A phenylalanine on a helix of the target, a bacterial CBS domain-containing protein, marks one end of a long binding site, where two hydrophobic patches are bordered by charged side chains. The binder is a 77-residue miniprotein with two helices joined by a loop. All structures and effects here are computed rather than measured, each effect reflecting how a predicted interface is rated.

Target: MKPSQVNIVKMMIPKVSIALLHVNDTVRQGLEVMRYHGYTAIPVVDDKEGYLGSVTEGDFLRHILTTGKSDLKSHEQYRIGEIFRKDFCKPLPIYAPLNELVSVSFEQNFIPIVDDRNSFCGIVTRRSLIEALYLDEF

Starting binder: GKKKKKKKKKKKKKILKKFEKELEKEKNNVEKLLKNLYEEEKKNDDDDDEALKMIIKLLRKELKDYEKQLELVRKLQ

Predicted structure:
């Protein structure tokens, strides 16, 4: 067992505890997931639960403003695949060292964690990294 | 010894200060966005704007989350 894998597993919010979106889900479904859970970002996966990217409240906002449709029902006609950013919210492998997790967390509020097949495993949050940094001194 | 522990503590404080700086920047950006959206919401008061209202509520929650993270980062320094 590698030391970095132990640290990630302890800090990680596992996939089973996270609402996910699929590229073929509607934009309305994504908005409902955000509202229900209070999320500002949601991981997007494919049919094999491979990580594709993330969608944020900012992505939904841009879509609403671009379409000019402020009502909820209109967004049944659009898919998550049309609005999410593939290169946004870089994932890290489960064996990533702590210093890499910290470095990425300066730019991202959460870090998707993937295995060597790119299957989504969970997330590590900036908050949990800040807390872990504190506890490692005691 | 003591020299090594002091150096590690100083390095950790630098990391926390960078977190604070980035969190402040992100918080300020959301605050500016919310001010603009509040004006847009007032313009569309007659129309169905449920999707926009949902995003505005999420952005307000995001501000509170940034405030909590900033409180933690400052406390740990």
């Amino acid at each position: 067992m590698k030391p970095s894998q132990v640290n990630i597993v302890k800090m990680m919010i596992p996939k089973v505890s996270i609402a996910l979106l699929h590229v073929n889900d509607t934009v309305r479904q994504g908005l409902e997931v955000m509202r229900y859970h209070g999320y500002t970002a949601i991981p997007v996966v494919d049919d094999k639960e491979g990580y594709l990217g993330s969608v944020t409240e900012g992505d939904f906002l841009r879509h609403i403003l671009t379409t000019g449709k402020s009502d909820l029902k209109s967004h049944e006609q659009y898919r998550i695949g049309e609005i999410f950013r593939k290169d946004f919210c870089k994932p890290l492998p489960i064996y990533a060292p702590l210093n890499e997790l910290v470095s990425v967390s300066f730019e991202q509020n959460f870090i998707p964690i993937v295995d060597d097949r790119n299957s989504f495993c969970g997330i590590v949050t900036r908050r949990s990294l800040i807390e872990a940094l504190y506890l490692d001194e005691f | 010894g003591k020299k090594k522990k002091k150096k590690k503590k100083k390095k950790k404080k630098k990391i926390l200060k960078k977190f604070e700086k980035e969190l402040e920047k992100e918080k300020n950006n959301v605050e500016k966005l919310l001010k603009n959206l509040y004006e847009e919401e007032k313009k569309n008061d007659d129309d169905d704007d449920e999707a926009l209202k949902m995003i505005i509520k999420l952005l307000r929650k995001e501000l509170k989350d940034y405030e909590k993270q900033l409180e933690l980062v400052r406390k740990l320094q």

That phenylalanine, Phe106, forms one target patch with Val102, Ile130 and Leu133, covered by Ile15 and Phe19 of the binder's first helix. The other patch, around target Leu31, Leu61 and Leu72, receives Ala51, Met54 and Ile55 from the second helix. The starting binder is the first parent, and a variant replaces the parent only by scoring above it.

The first variant, K18H with L37Y, is predicted to bind more weakly. Binder His18 still lies against target Phe106. The binder's new tyrosine keeps target Leu61 and reaches Leu65, but binder Leu33 loses Leu61, so the ring may make its contact at a neighbor's expense.

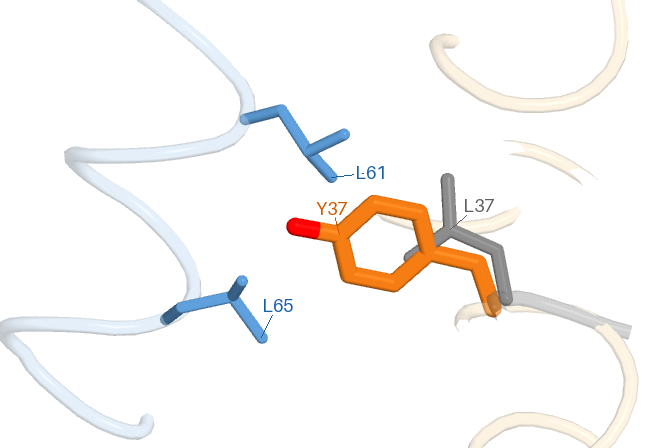
Binder mutation L37Y beside target Leu61 and Leu65, with the old side chain gray, the new one orange and target residues blue. These views use one predicted model apiece and draw its polar contacts as dashes; some don't hold up in repeat predictions, and the text doesn't count them.

With K9Y, D48Y, M54Q and V73Y, predicted affinity decreases sharply. The complex cannot be modelled reliably, leaving only the old contacts as clues. Binder Met54 lies against target Leu31, Arg35 and Leu72, where a polar glutamine may fit poorly, but the tyrosines could also be responsible.

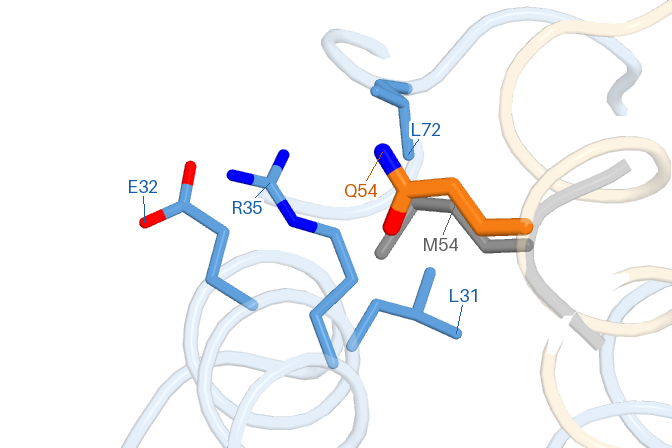
M54Q with target Leu31, Glu32, Arg35 and Leu72.

Pairing E26R with Q69L leaves predicted affinity about the same. Binder position 26 gives up its salt bridge to target Arg126 and places a like charge there, while gaining a hydrogen bond to the target's Glu107 backbone. Binder Leu69 settles against target Arg127 and Ile130, so gains and losses may cancel.

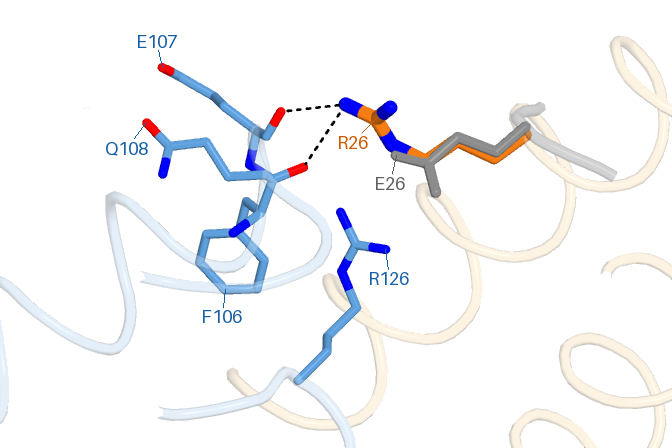
E26R near target Phe106, Glu107 and Arg126.

The combination of L33V, L37M, L52Q and L76E scores far below the parent. Binder Val33 hardly reaches target Leu61, though the methionine keeps that contact, and binder position 52 loses its backbone hydrogen bond to target Ser70. Binder Glu76 brings a charge against target Tyr134. Several of these changes could share the cost.

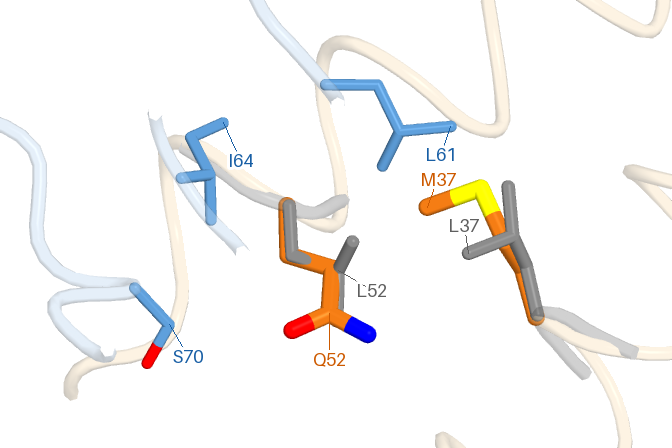
L52Q and L37M with target Leu61, Ile64 and Ser70.

A51I with L59E is computed to be unfavorable. Binder Ile51 touches more of the target than alanine does, but the backbone hydrogen bonds from binder positions 51 and 48 to target Ser70 and Asp71 disappear, suggesting that its bulk displaces the loop. Binder Glu59 also sets a negative charge beside target Glu57.

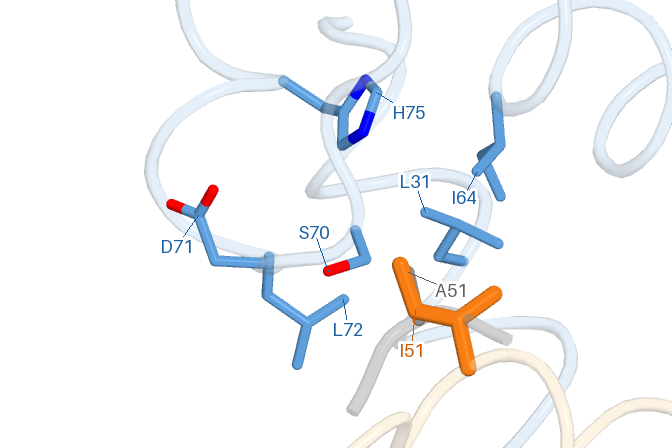
A51I among target Leu31, Ile64, Ser70, Asp71 and Leu72.

For K18E, L37I, E50L and L58F together, predicted affinity is much lower. Binder Leu50 cannot make the glutamate's salt bridge to target Arg35, and binder Phe58 leaves target Gly38 for Arg35 and Glu57. The other two mutated positions keep their partners, making the lost charge pair and the bulky ring plausible causes.

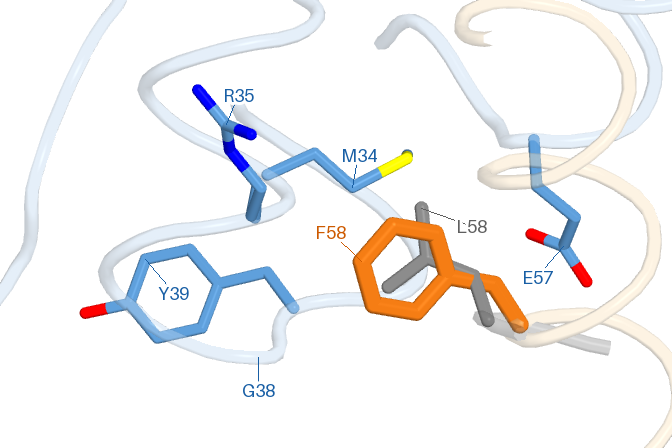
L58F beside target Met34, Arg35, Gly38 and Glu57.

A variant carrying I15T, F19I, I55R and L59S is predicted to bind far more weakly, and it has no dependable bound structure. In the parent, binder Ile15 and Phe19 cover target Val102 and Phe106, while binder Ile55 meets target Leu31, Phe60 and Leu61. Smaller or polar replacements probably undermine both patches at once.

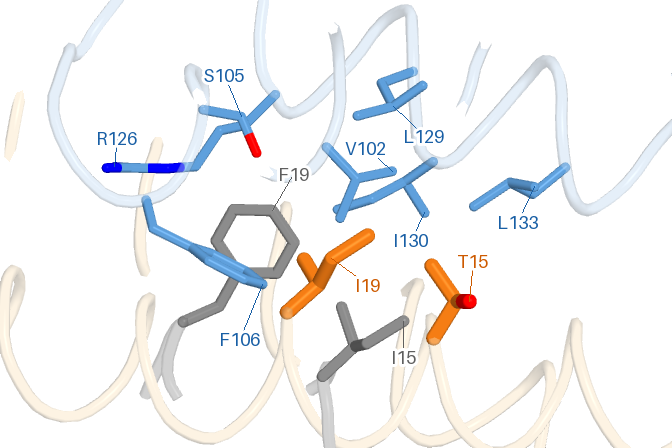
F19I and I15T with target Val102, Phe106, Ile130 and Leu133.

With K18R and F19W, predicted affinity increases, and this variant becomes the parent. Binder Arg18 stays on target Phe106. Binder Trp19 extends the phenylalanine's contacts to target Leu129 and Leu133 and hydrogen-bonds to Ser105. An indole offers both a broad face and an NH donor, which probably suits this pocket, although the mutation is not tested alone. Binder Asp65 also gains a salt bridge to target Arg127.

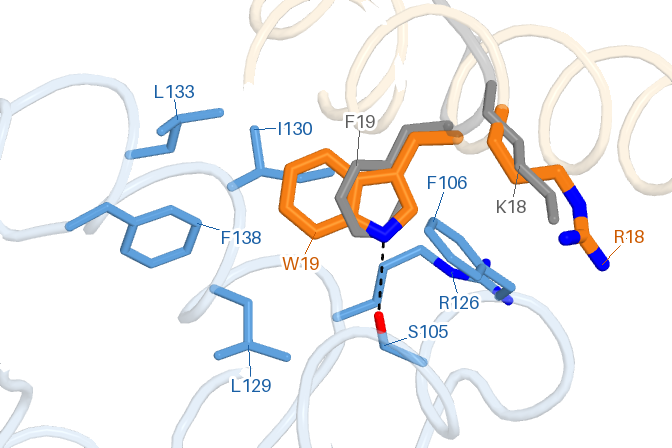
F19W and K18R with target Ser105, Phe106, Leu129 and Leu133.

D49A with Q69Y scores about level with the new parent. Binder position 49 only grazes the target in either form. Binder Tyr69 keeps target Arg127 but loses the glutamine's hydrogen bond to Asn109 and its contact with Ile130, apparently at little net cost.

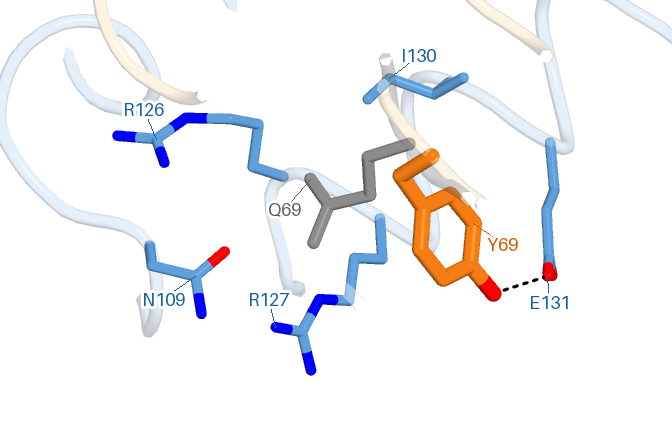
Q69Y near target Asn109, Arg127 and Ile130.

Introducing R18W, E22D, D49S and L59G is computed to be strongly unfavorable. Binder Trp18 retains target Phe106, and binder Asp22 even adds a salt bridge to target Arg126. However, binder positions 55 and 59 both lose their packing against target Glu57. Glycine removes a side chain and tends to loosen helices, which may outweigh the gains.

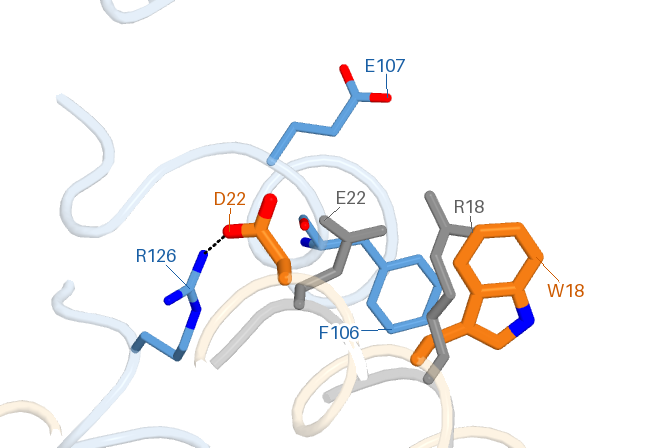
E22D and R18W with target Phe106, Glu107 and Arg126.

Predicted affinity is essentially unchanged by K12A, L16I, E26K and K68E. The binder loses salt bridges from position 12 to target Asp136 and from position 26 to target Arg126, while binder Glu68 turns a repulsion with target Arg127 into a salt bridge. Again, the binder's Glu26 looks replaceable.

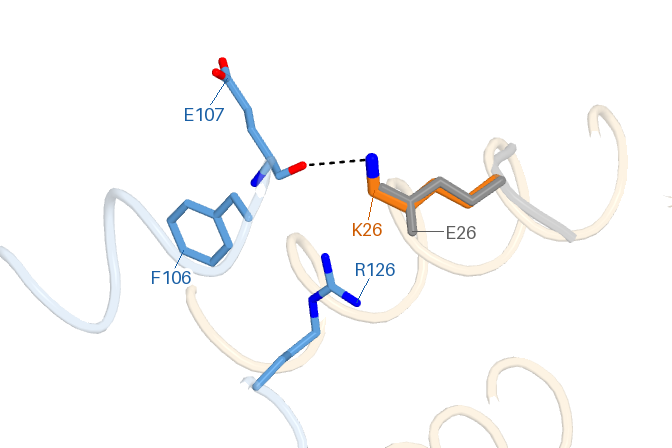
E26K beside target Phe106, Glu107 and Arg126.

The variant with L23I and M54I is predicted to bind more tightly, and both mutations are carried forward. Their partners are unchanged: binder Ile23 meets target Arg126, and binder Ile54 meets target Leu31, Arg35 and Leu72. Elsewhere, binder Leu58 gains target Glu57, and binder Gln69 hydrogen-bonds to target Arg126. The fit may be subtly better, but the contacts do not establish why.

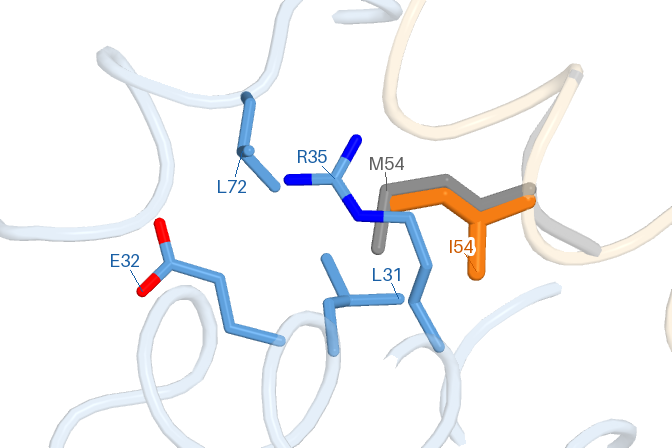
M54I with target Leu31, Glu32, Arg35 and Leu72.

W19N with I54S scores far below this parent. Binder Asn19 retains only target Phe106 from the tryptophan's pocket, and binder Ser54 loses target Leu31 and Leu72. Small polar side chains probably leave too much of each hydrophobic patch uncovered, though their separate costs are unknown.

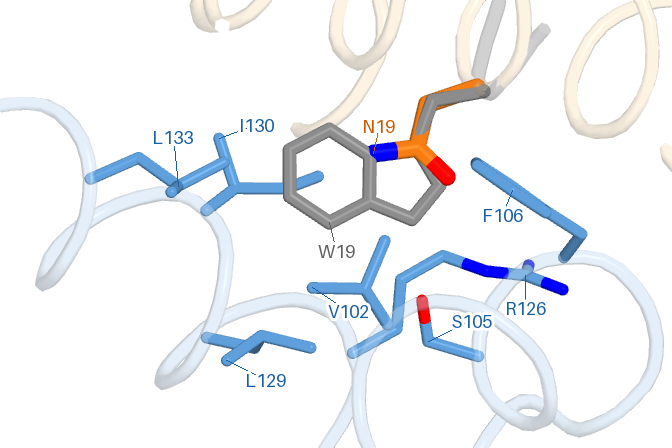
W19N among target Val102, Ser105, Phe106, Leu129 and Ile130.

K61D with Y66F is computed to be roughly neutral. Binder Asp61 drops the lysine's hydrogen bond to the backbone of target Gly38, which suggests that bond contributes little. Binder position 66 only brushes target Asn109 and Arg126, with or without its hydroxyl.

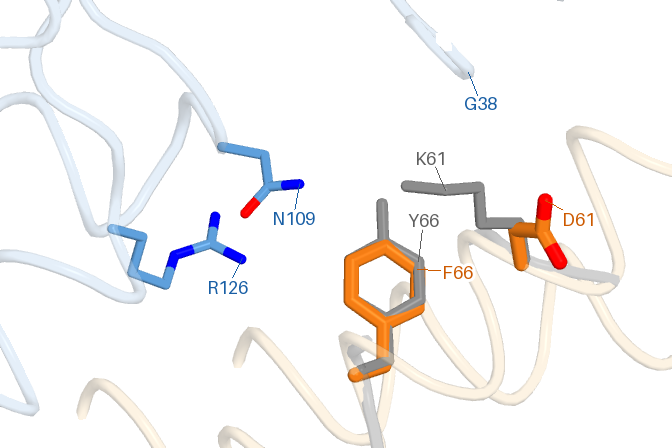
Y66F and K61D with target Gly38, Asn109 and Arg126.

With V30K, L58I, K68Y and L76M, predicted affinity is higher, and all four pass into the parent. Binder Lys30 forms a salt bridge to target Glu57 where valine has no lasting contact, and binder Ile58 adds target Thr40. Binder Tyr68 removes a positive charge beside target Arg127, keeps that packing and hydrogen-bonds to target Glu131. Binder Met76 retains target Leu133 and Tyr134. Better charge matching is a plausible explanation, but no single mutation can be credited.

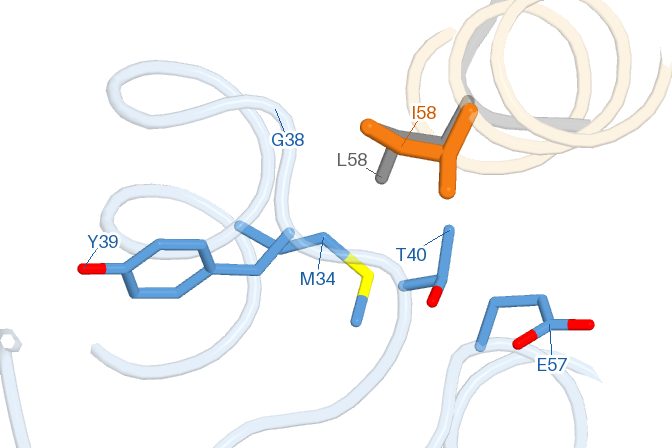
L58I with target Met34, Gly38, Thr40 and Glu57.

Combining L33V, L52F, I55V and E62A makes little difference to predicted affinity. Binder Val55 keeps only target Leu61, and binder Val33 and Ala62 nearly lose touch with the target. Binder Phe52, however, spreads over target Ile64, Leu65 and Ser70, and the alanine removes a negative charge near target Glu57. These changes may offset the lost packing.

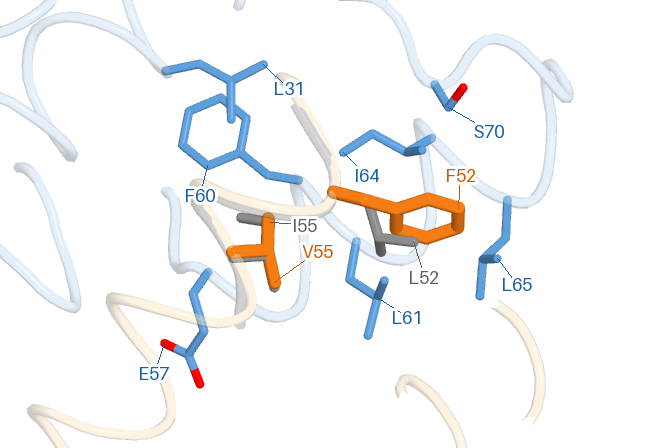
I55V and L52F with target Leu31, Leu61, Ile64 and Leu65.

L37A with Y66L scores about the same as the parent. Even alanine at binder position 37 reaches target Leu61, and binder position 66 stays at the fringe of the interface. Neither seems to need its original bulk.

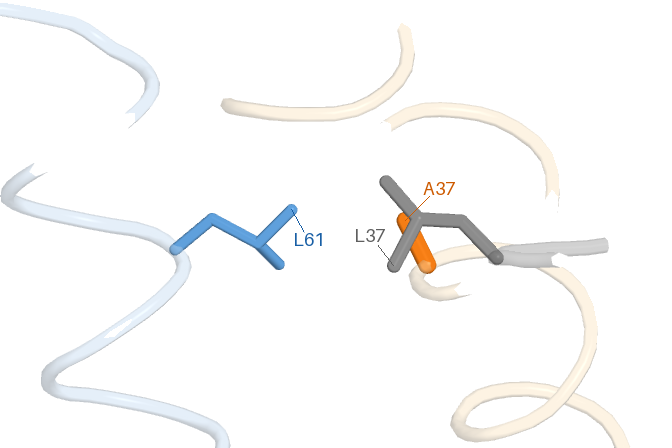
L37A beside target Leu61.

With I55K and Q69N, predicted affinity decreases. Binder Lys55 touches target Glu57 but leaves Leu31, Phe60 and Leu61, as expected of a charge avoiding a hydrophobic surface. Binder Lys30 loses its salt bridge, and binder Leu33 and Leu37 come off target Leu61. The binder's shorter Asn69 also loses the hydrogen bonds to target Asn109 and Arg126.

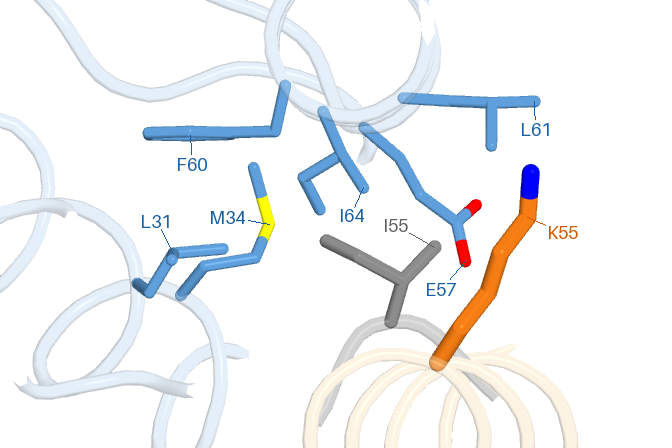
I55K among target Leu31, Glu57, Phe60 and Leu61.

The best design overall carries K18R, F19W, L23I, V30K, M54I, L58I, K68Y and L76M, and it is predicted to bind far more tightly than the starting binder, with a confidently modelled interface.

Final binder: GKKKKKKKKKKKKKILKRWEKEIEKEKNNKEKLLKNLYEEEKKNDDDDDEALKIIIKILRKELKDYEYQLELVRKMQ

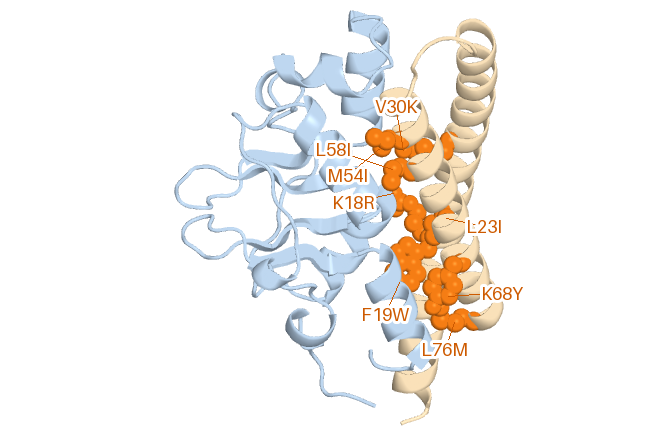
The final complex, with the target pale blue, the binder pale orange and side chains that differ from the start as orange spheres.

The predictions favor a binder that covers both hydrophobic patches. At the target's Phe106 patch, that means tryptophan at binder position 19, able to hydrogen-bond to target Ser105, supported by aliphatic residues at binder positions 15, 72, 73 and 76. At the other patch, they favor isoleucines at binder positions 54, 55 and 58 and leucine at 59, although valine at 55 is tolerated in one combination. A small residue at binder position 51 appears to preserve the backbone pairing with target Ser70 and Asp71.

Around these patches, the favored design matches binder Lys30 to target Glu57, binder Glu50 to target Arg35, binder Asp65 to target Arg127 and binder Tyr68 to target Glu131. Binder positions 26, 61 and 66 look permissive. Every variant combines mutations, so these assignments remain inferences. The predictions argue against small polar or charged residues at binder positions 19, 54 and 55, against glycine or an acid at 59, and against relying on a new salt bridge to make up for lost packing.